Biochemist: The target is a DUF1284 domain-containing protein from Clostridium sp.

Target sequence: IHMIKLRPHHIMCLKFFKGVGYSDEFTKNMAQIHSTLVNGDEVISLVNGDDNICSKCPSLKNGICDSEENVSLLDRGALEALSIKTGHEYRYNDLASHRDKVLDKALHGKICSTCQWYKEGVCRL

Starting nanobody, numbered sequentially: QVQLVQSGGGLVQAGGSLRLSCAASVRIDDILLMGWYRQAPGKQRELVADIFKSGIIDYADSGKGRFTISRDNAKNTVYLQMNRLKPEDTAVYYCHALVELEGLESAWGQGTQVTVSS

A model of the two together, with the target as the first chain:
Amino acid sequence: IHMIKLRPHHIMCLKFFKGVGYSDEFTKNMAQIHSTLVNGDEVISLVNGDDNICSKCPSLKNGICDSEENVSLLDRGALEALSIKTGHEYRYNDLASHRDKVLDKALHGKICSTCQWYKEGVCRL
Amino acid sequence: QVQLVQSGGGLVQAGGSLRLSCAASVRIDDILLMGWYRQAPGKQRELVADIFKSGIIDYADSGKGRFTISRDNAKNTVYLQMNRLKPEDTAVYYCHALVELEGLESAWGQGTQVTVSS
């Protein structure tokens, strides 16, 4: 894979990743991507729709997530909150630094309030 | 269906210690996270500490430095060691588990009263 693809709300999920996920296969994939991004100086492609994290998600069927309406809403929230655009490339460390600078509890809830992981308390500041 | 059975708790003087236990009906390896919440009279239930399947631990500020969460995978049990207890720690403590079944689902223990007298 030449460049990691990320959908916008996954920028948020990578901050809060606790080594758990929907399945062992999903978790292994996300852990590898997380490690690559955190330990490196990677440029990512910000995409609309499924990305490299989605590729091992049990909810992804024929390129479409079972909860795509909800996930698209999360993506829109992340795009607005972080002032970023799909179809563009970003240095991940710059995105992560910007995210961490602007993020507070109110903004976190505004982006992630409909996500089951957020509701269940996995993702918290 | 995960069942959580709590033990421990009771009355203790300020400065004292208590250890809470929570045994799960399934292997802890099949649970994404376990932890403790507490609820004082007239207040909302609040996080105390979580331990994730990965081993990551998250502590709420109120007990940080005084409370320690741990687990024993062989016994499918999570523990909360509470030291230097204060009257404001008085609450009902609830064990919590998050599992992935047909979606994310929370299970809760029955609750254990902790009372810290001055």
């Amino acid at each position: 894979i030449h460049m990691i693809k990320l959908r916008p709300h996954h920028i948020m999920c990578l901050k809060f990743f606790k080594g758990v996920g929907y399945s062992d296969e999903f978790t292994k994939n996300m852990a590898q991507i997380h490690s690559t991004l955190v330990n490196g100086d990677e440029v990512i492609s910000l995409v609309n729709g499924d990305d490299n994290i989605c590729s091992k998600c049990p909810s992804l069927k024929n390129g479409i997530c079972d909860s795509e309406e909800n996930v698209s809403l999360l993506d829109r929230g992340a795009l607005e909150a972080l002032s970023i655009k799909t179809g563009h490339e970003y240095r991940y460390n710059d995105l992560a630094s910007h995210r961490d600078k602007v993020l507070d509890k109110a903004l976190h809830g505004k982006i992630c309030s409909t996500c089951q992981w957020y509701k269940e308390g996995v993702c918290r500041l | 269906q995960v069942q959580l059975v709590q033990s421990g708790g009771g009355l203790v003087q300020a400065g004292g210690s208590l250890r809470l236990s929570c045994a799960a009906s399934v292997r802890i390896d099949d649970i994404l996270l376990m932890g403790w919440y507490r609820q004082a009279p007239g207040k909302q239930r609040e996080l105390v500490a979580d331990i994730f399947k990965s081993g990551i631990i998250d502590y709420a500020d109120s007990g940080k430095g005084r409370f320690t969460i741990s687990r024993d995978n062989a016994k499918n049990t999570v523990y909360l060691q509470m030291n230097r207890l204060k009257p404001e720690d008085t609450a009902v403590y609830y064990c919590h588990a998050l599992v992935e079944l047909e979606g994310l689902e929370s299970a809760w223990g029955q609750g254990t009263q902790v009372t810290v007298s001055s």

All structures and binding effects here come from computation rather than measurement.

Do L to W at position 32 and F to I at position 52 make this binder stickier?

Structural biologist: No, it is predicted to be about equally sticky, so neither swap stays. Originally, L32 in CDR1 rests on the target's W117, and F52 in CDR2 on its K18, V20 and V122. The variant docks differently: W32 hydrogen-bonds to the backbone of target L82 and S83 and lies against Y90 and H98, while I52 meets K85.

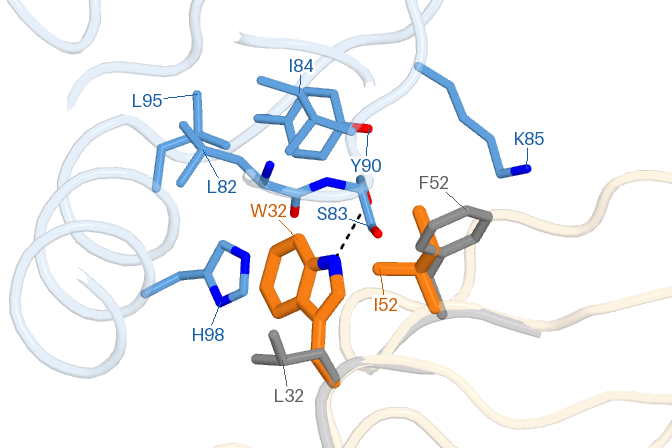
L to W at 32 and F to I at 52 near target L82, S83, K85, Y90 and H98, with the old binder laid onto the new pose (old side chains gray, new orange, target blue). Here and below, any dashes link polar atoms that lie close in one sampled model; the discussion ignores those that don't recur across predictions.

Biochemist: Does D to G at position 50 outperform the starting design?

Structural biologist: No, it is predicted to underperform badly. D50 in CDR2 forms a salt bridge with the target's R124. Glycine removes the charge and may loosen the backbone, and no reliable docking emerges.

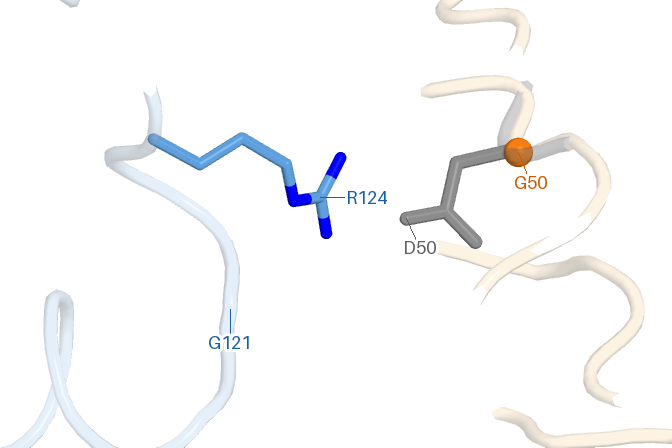
D to G at 50, overlaid on the earlier pose near target G121 and R124.

Biochemist: What would you anticipate from F to L at position 52?

Structural biologist: A large predicted decline, with no convincing placement on the target. Leucine probably cannot replace the broad ring spanning target K18, V20 and V122.

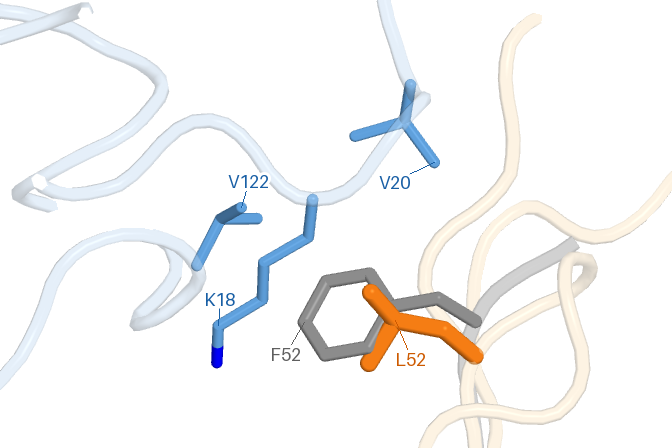
F to L at 52, beside target K18, V20 and V122.

Biochemist: What happens to affinity with D to W at position 50?

Structural biologist: Predicted affinity falls. A bulky ring replaces the acid paired with target R124, and the docking becomes uncertain. With glycine also disfavored, aspartate's charge or shape seems to matter.

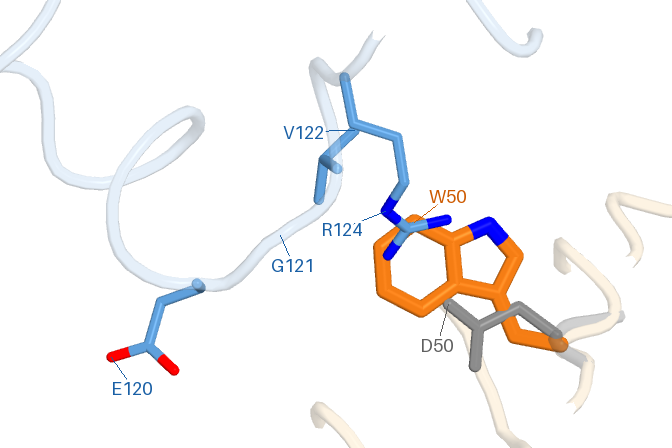
D to W at 50, overlaid on the earlier pose near target E120, V122 and R124.

Biochemist: Is S to R at position 106 likely to hurt the interaction?

Structural biologist: No, it is predicted to help, and this becomes the current lead. S106 in CDR3 hydrogen-bonds to the target's E120. Arginine lies along that glutamate, forms a salt bridge with it and hydrogen-bonds to its backbone, so length and positive charge both appear useful. The binder's L104 now touches E120 too.

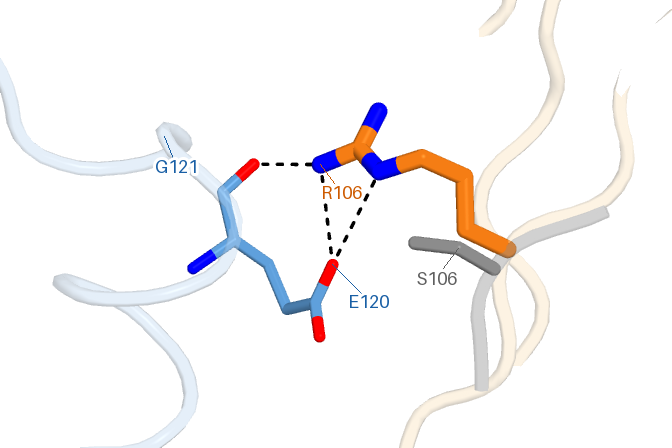
S to R at 106, beside target E120 and G121.

Biochemist: What is your best estimate for L to I at position 32 with I to D at position 56?

Structural biologist: Binding weakens greatly, by this estimate. I32 keeps target W117 and adds V20. In CDR2, D56 touches target K18, as isoleucine does, but forms no salt bridge. Losing a greasy contact with the lysine's carbon chain could be costly, though neither swap is isolated.

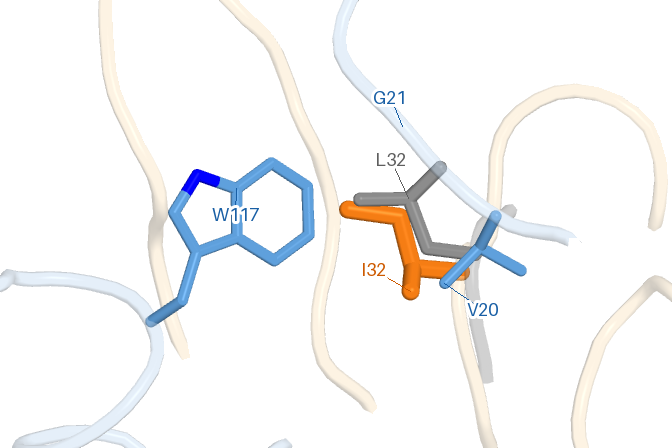
L to I at 32, beside target V20, G21 and W117.

Biochemist: Does E to R at position 102 make the binder stickier?

Structural biologist: No, less sticky in the prediction. Neither side chain at this CDR3 position touches the target consistently, so the contacts don't explain the loss.

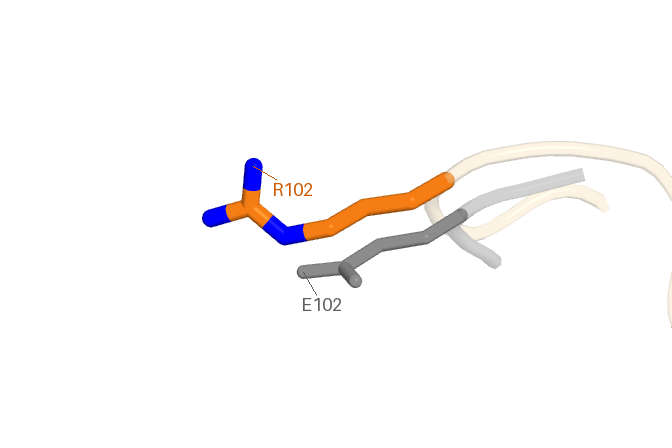
E to R at 102, with no target residue close enough to draw.

Biochemist: With R106 in place, does F to L at position 52 outperform the current lead?

Structural biologist: No, it is predicted to underperform. The binder docks differently, with L52 on target K101 and V102 instead of K18, V20 and V122. The ring may help hold the original orientation.

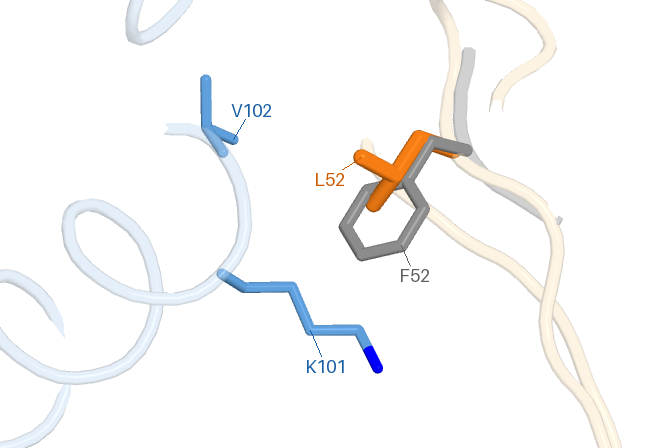
F to L at 52 near target K101 and V102, with the old binder laid onto the new pose.

Biochemist: What would you anticipate from L to V at position 32?

Structural biologist: Essentially no change in predicted binding, so leucine stays. Valine keeps target W117 and adds V20, suggesting that this hydrophobic patch tolerates a smaller aliphatic side chain.

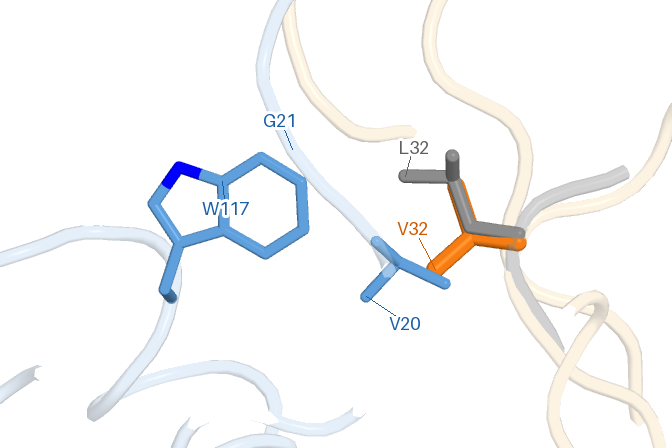
L to V at 32, beside target V20, G21 and W117.

Biochemist: What happens to affinity with L to A at position 33?

Structural biologist: Predicted affinity rises, making this the current lead. L33 in CDR1 only grazes target V122, alanine makes no lasting contact, and the binder's D50 loses its salt bridge to target R124. These contacts don't explain the gain; perhaps less bulk lets the loop settle.

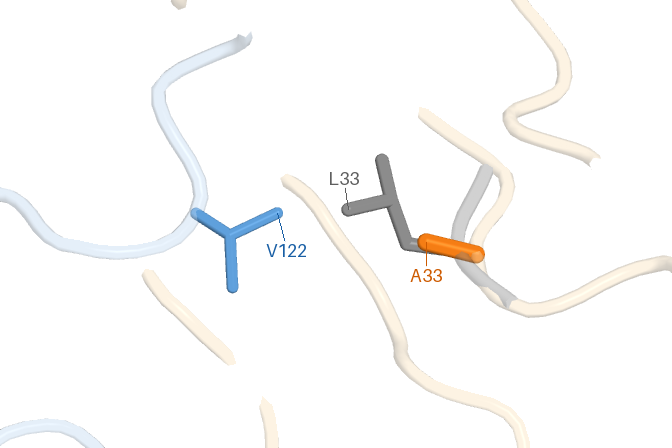
L to A at 33, near target V122.

Biochemist: Are H to R at position 96 and E to V at position 100 likely to hurt?

Structural biologist: No, together they are predicted to help, and both join the current lead. In the preceding design, neither CDR3 residue has a steady target contact. Now V100 rests on the target's Y22, a suitable partner for a nonpolar side chain. R96 and framework Y37 hydrogen-bond to the backbone of target E120, while R106 gives up that bond. Either swap, or both, could be responsible.

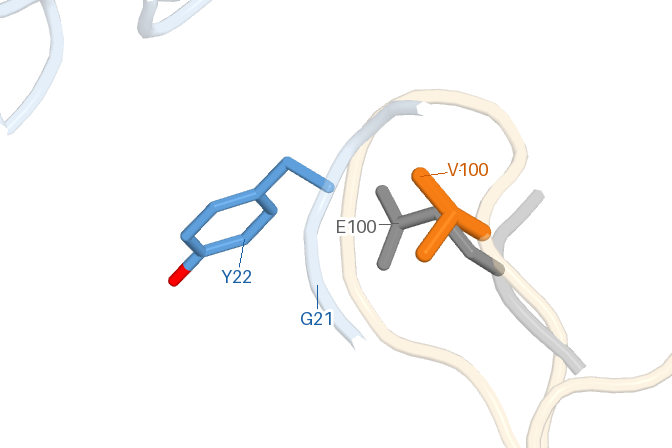
E to V at 100, beside target G21 and Y22.

Biochemist: What is your estimate for L to V at position 32 with D to E at position 58?

Structural biologist: Binding is roughly preserved, by this estimate, and neither is kept. V32 touches target V20 and W117, as L32 does by now. In CDR2, the longer E58 retains aspartate's salt bridge to target R124 and adds another to K18. D50 regains R124, and V100 reaches W117.

Possibly offsetting this, the binder's R96 sits near the like-charged R124, Y37 loses its bond to E120, and Y59 loses a backbone hydrogen bond to R124.

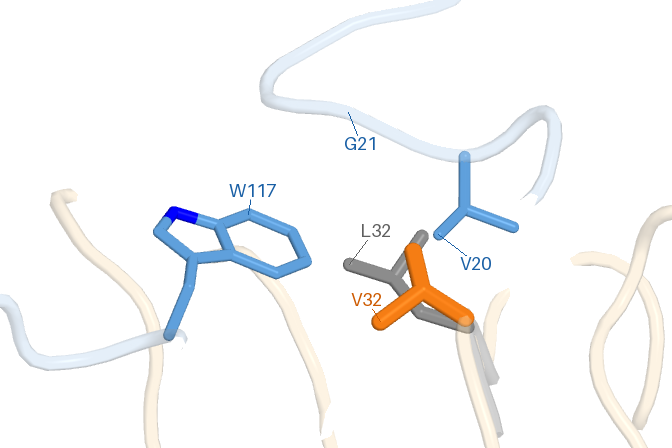
L to V at 32, beside target V20, G21 and W117.

Biochemist: Does F to L at position 52 make the current lead stickier?

Structural biologist: No, it is predicted to be far less sticky. Leucine keeps target K18 and V20 but misses V122, and the binder's Y37 and Y59 lose their hydrogen bonds. Phenylalanine's reach again seems important.

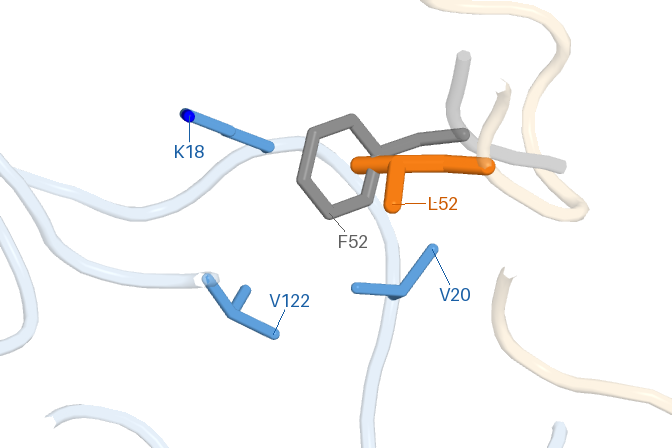
F to L at 52, beside target K18, V20 and V122.

Biochemist: Does L to Y at position 32 with F to W at position 52 outperform the current lead?

Structural biologist: No, it is predicted to do far worse, with no dependable docking. The original residues both touch target V20, so enlarging them together may crowd that patch, but their effects can't be separated.

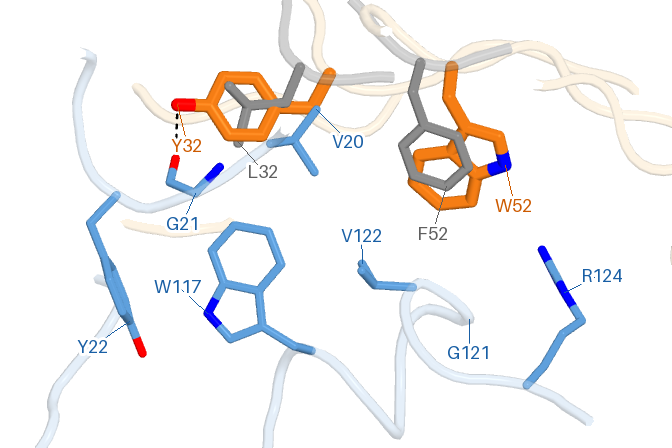
L to Y at 32 and F to W at 52, near target V20, W117 and V122.

Biochemist: What would you anticipate from D to G at position 58?

Structural biologist: Essentially no predicted change, so aspartate stays. Glycine gives up the salt bridge and only brushes target R124, and the binder's Y37 and Y59 lose their hydrogen bonds. However, D50 pairs with R124 again, which may compensate.

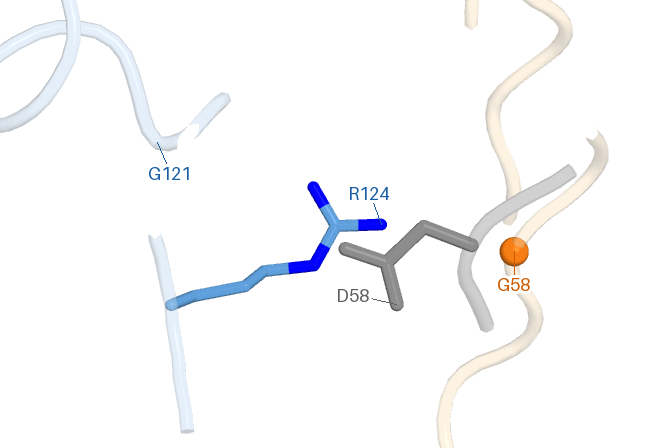
D to G at 58, near target G121 and R124.

Biochemist: What happens to affinity with L to M at position 32 and I to W at position 56?

Structural biologist: Predicted affinity falls, although the binder's V100 gains target W117. Methionine only skims target V20, G21 and W117, loosening leucine's fit, while W56 touches K18 just as isoleucine does. Looser packing or extra bulk could be the cause.

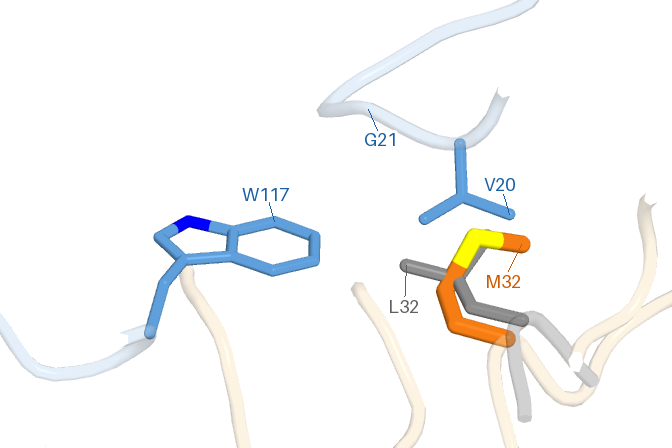
L to M at 32, beside target V20, G21 and W117.

Biochemist: Which design comes out best overall?

Structural biologist: The one carrying L to A at 33, H to R at 96, E to V at 100 and S to R at 106. It is predicted to bind far better than the start, with a confidently modelled interface.

Final sequence: QVQLVQSGGGLVQAGGSLRLSCAASVRIDDILAMGWYRQAPGKQRELVADIFKSGIIDYADSGKGRFTISRDNAKNTVYLQMNRLKPEDTAVYYCRALVVLEGLERAWGQGTQVTVSS

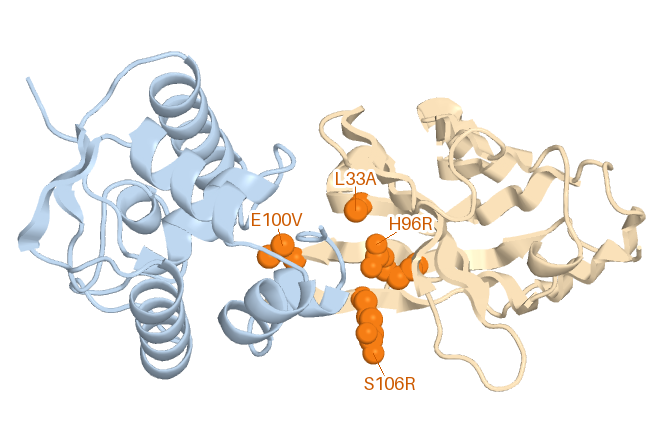
The whole final complex, target pale blue and binder pale orange, with side chains that differ from the start as orange spheres.

Biochemist: What does this target want from a binder?

Structural biologist: The predictions favor phenylalanine at binder position 52, spanning target K18, V20 and V122, and leucine or valine at 32 against V20 and W117. Around the target's helical E120, they favor arginine at 106 for a salt bridge, with L98 and L104 packed alongside. R96 at E120's backbone and V100 on Y22 are supported as a pair, and alanine is preferred to leucine at 33.

Target R124 seems to want an acid nearby. Position 58 supplies it in the final design but tolerates glycine when D50 steps in. The binder also retains K53 paired with target D24, S54 bonded to K18's backbone and I56 against K18.

The predictions disfavor leucine at 52, glycine or tryptophan at 50, and arginine at 102. Aspartate or tryptophan at 56, and enlarging 32 and 52 together, also look risky, though that evidence comes only from paired swaps.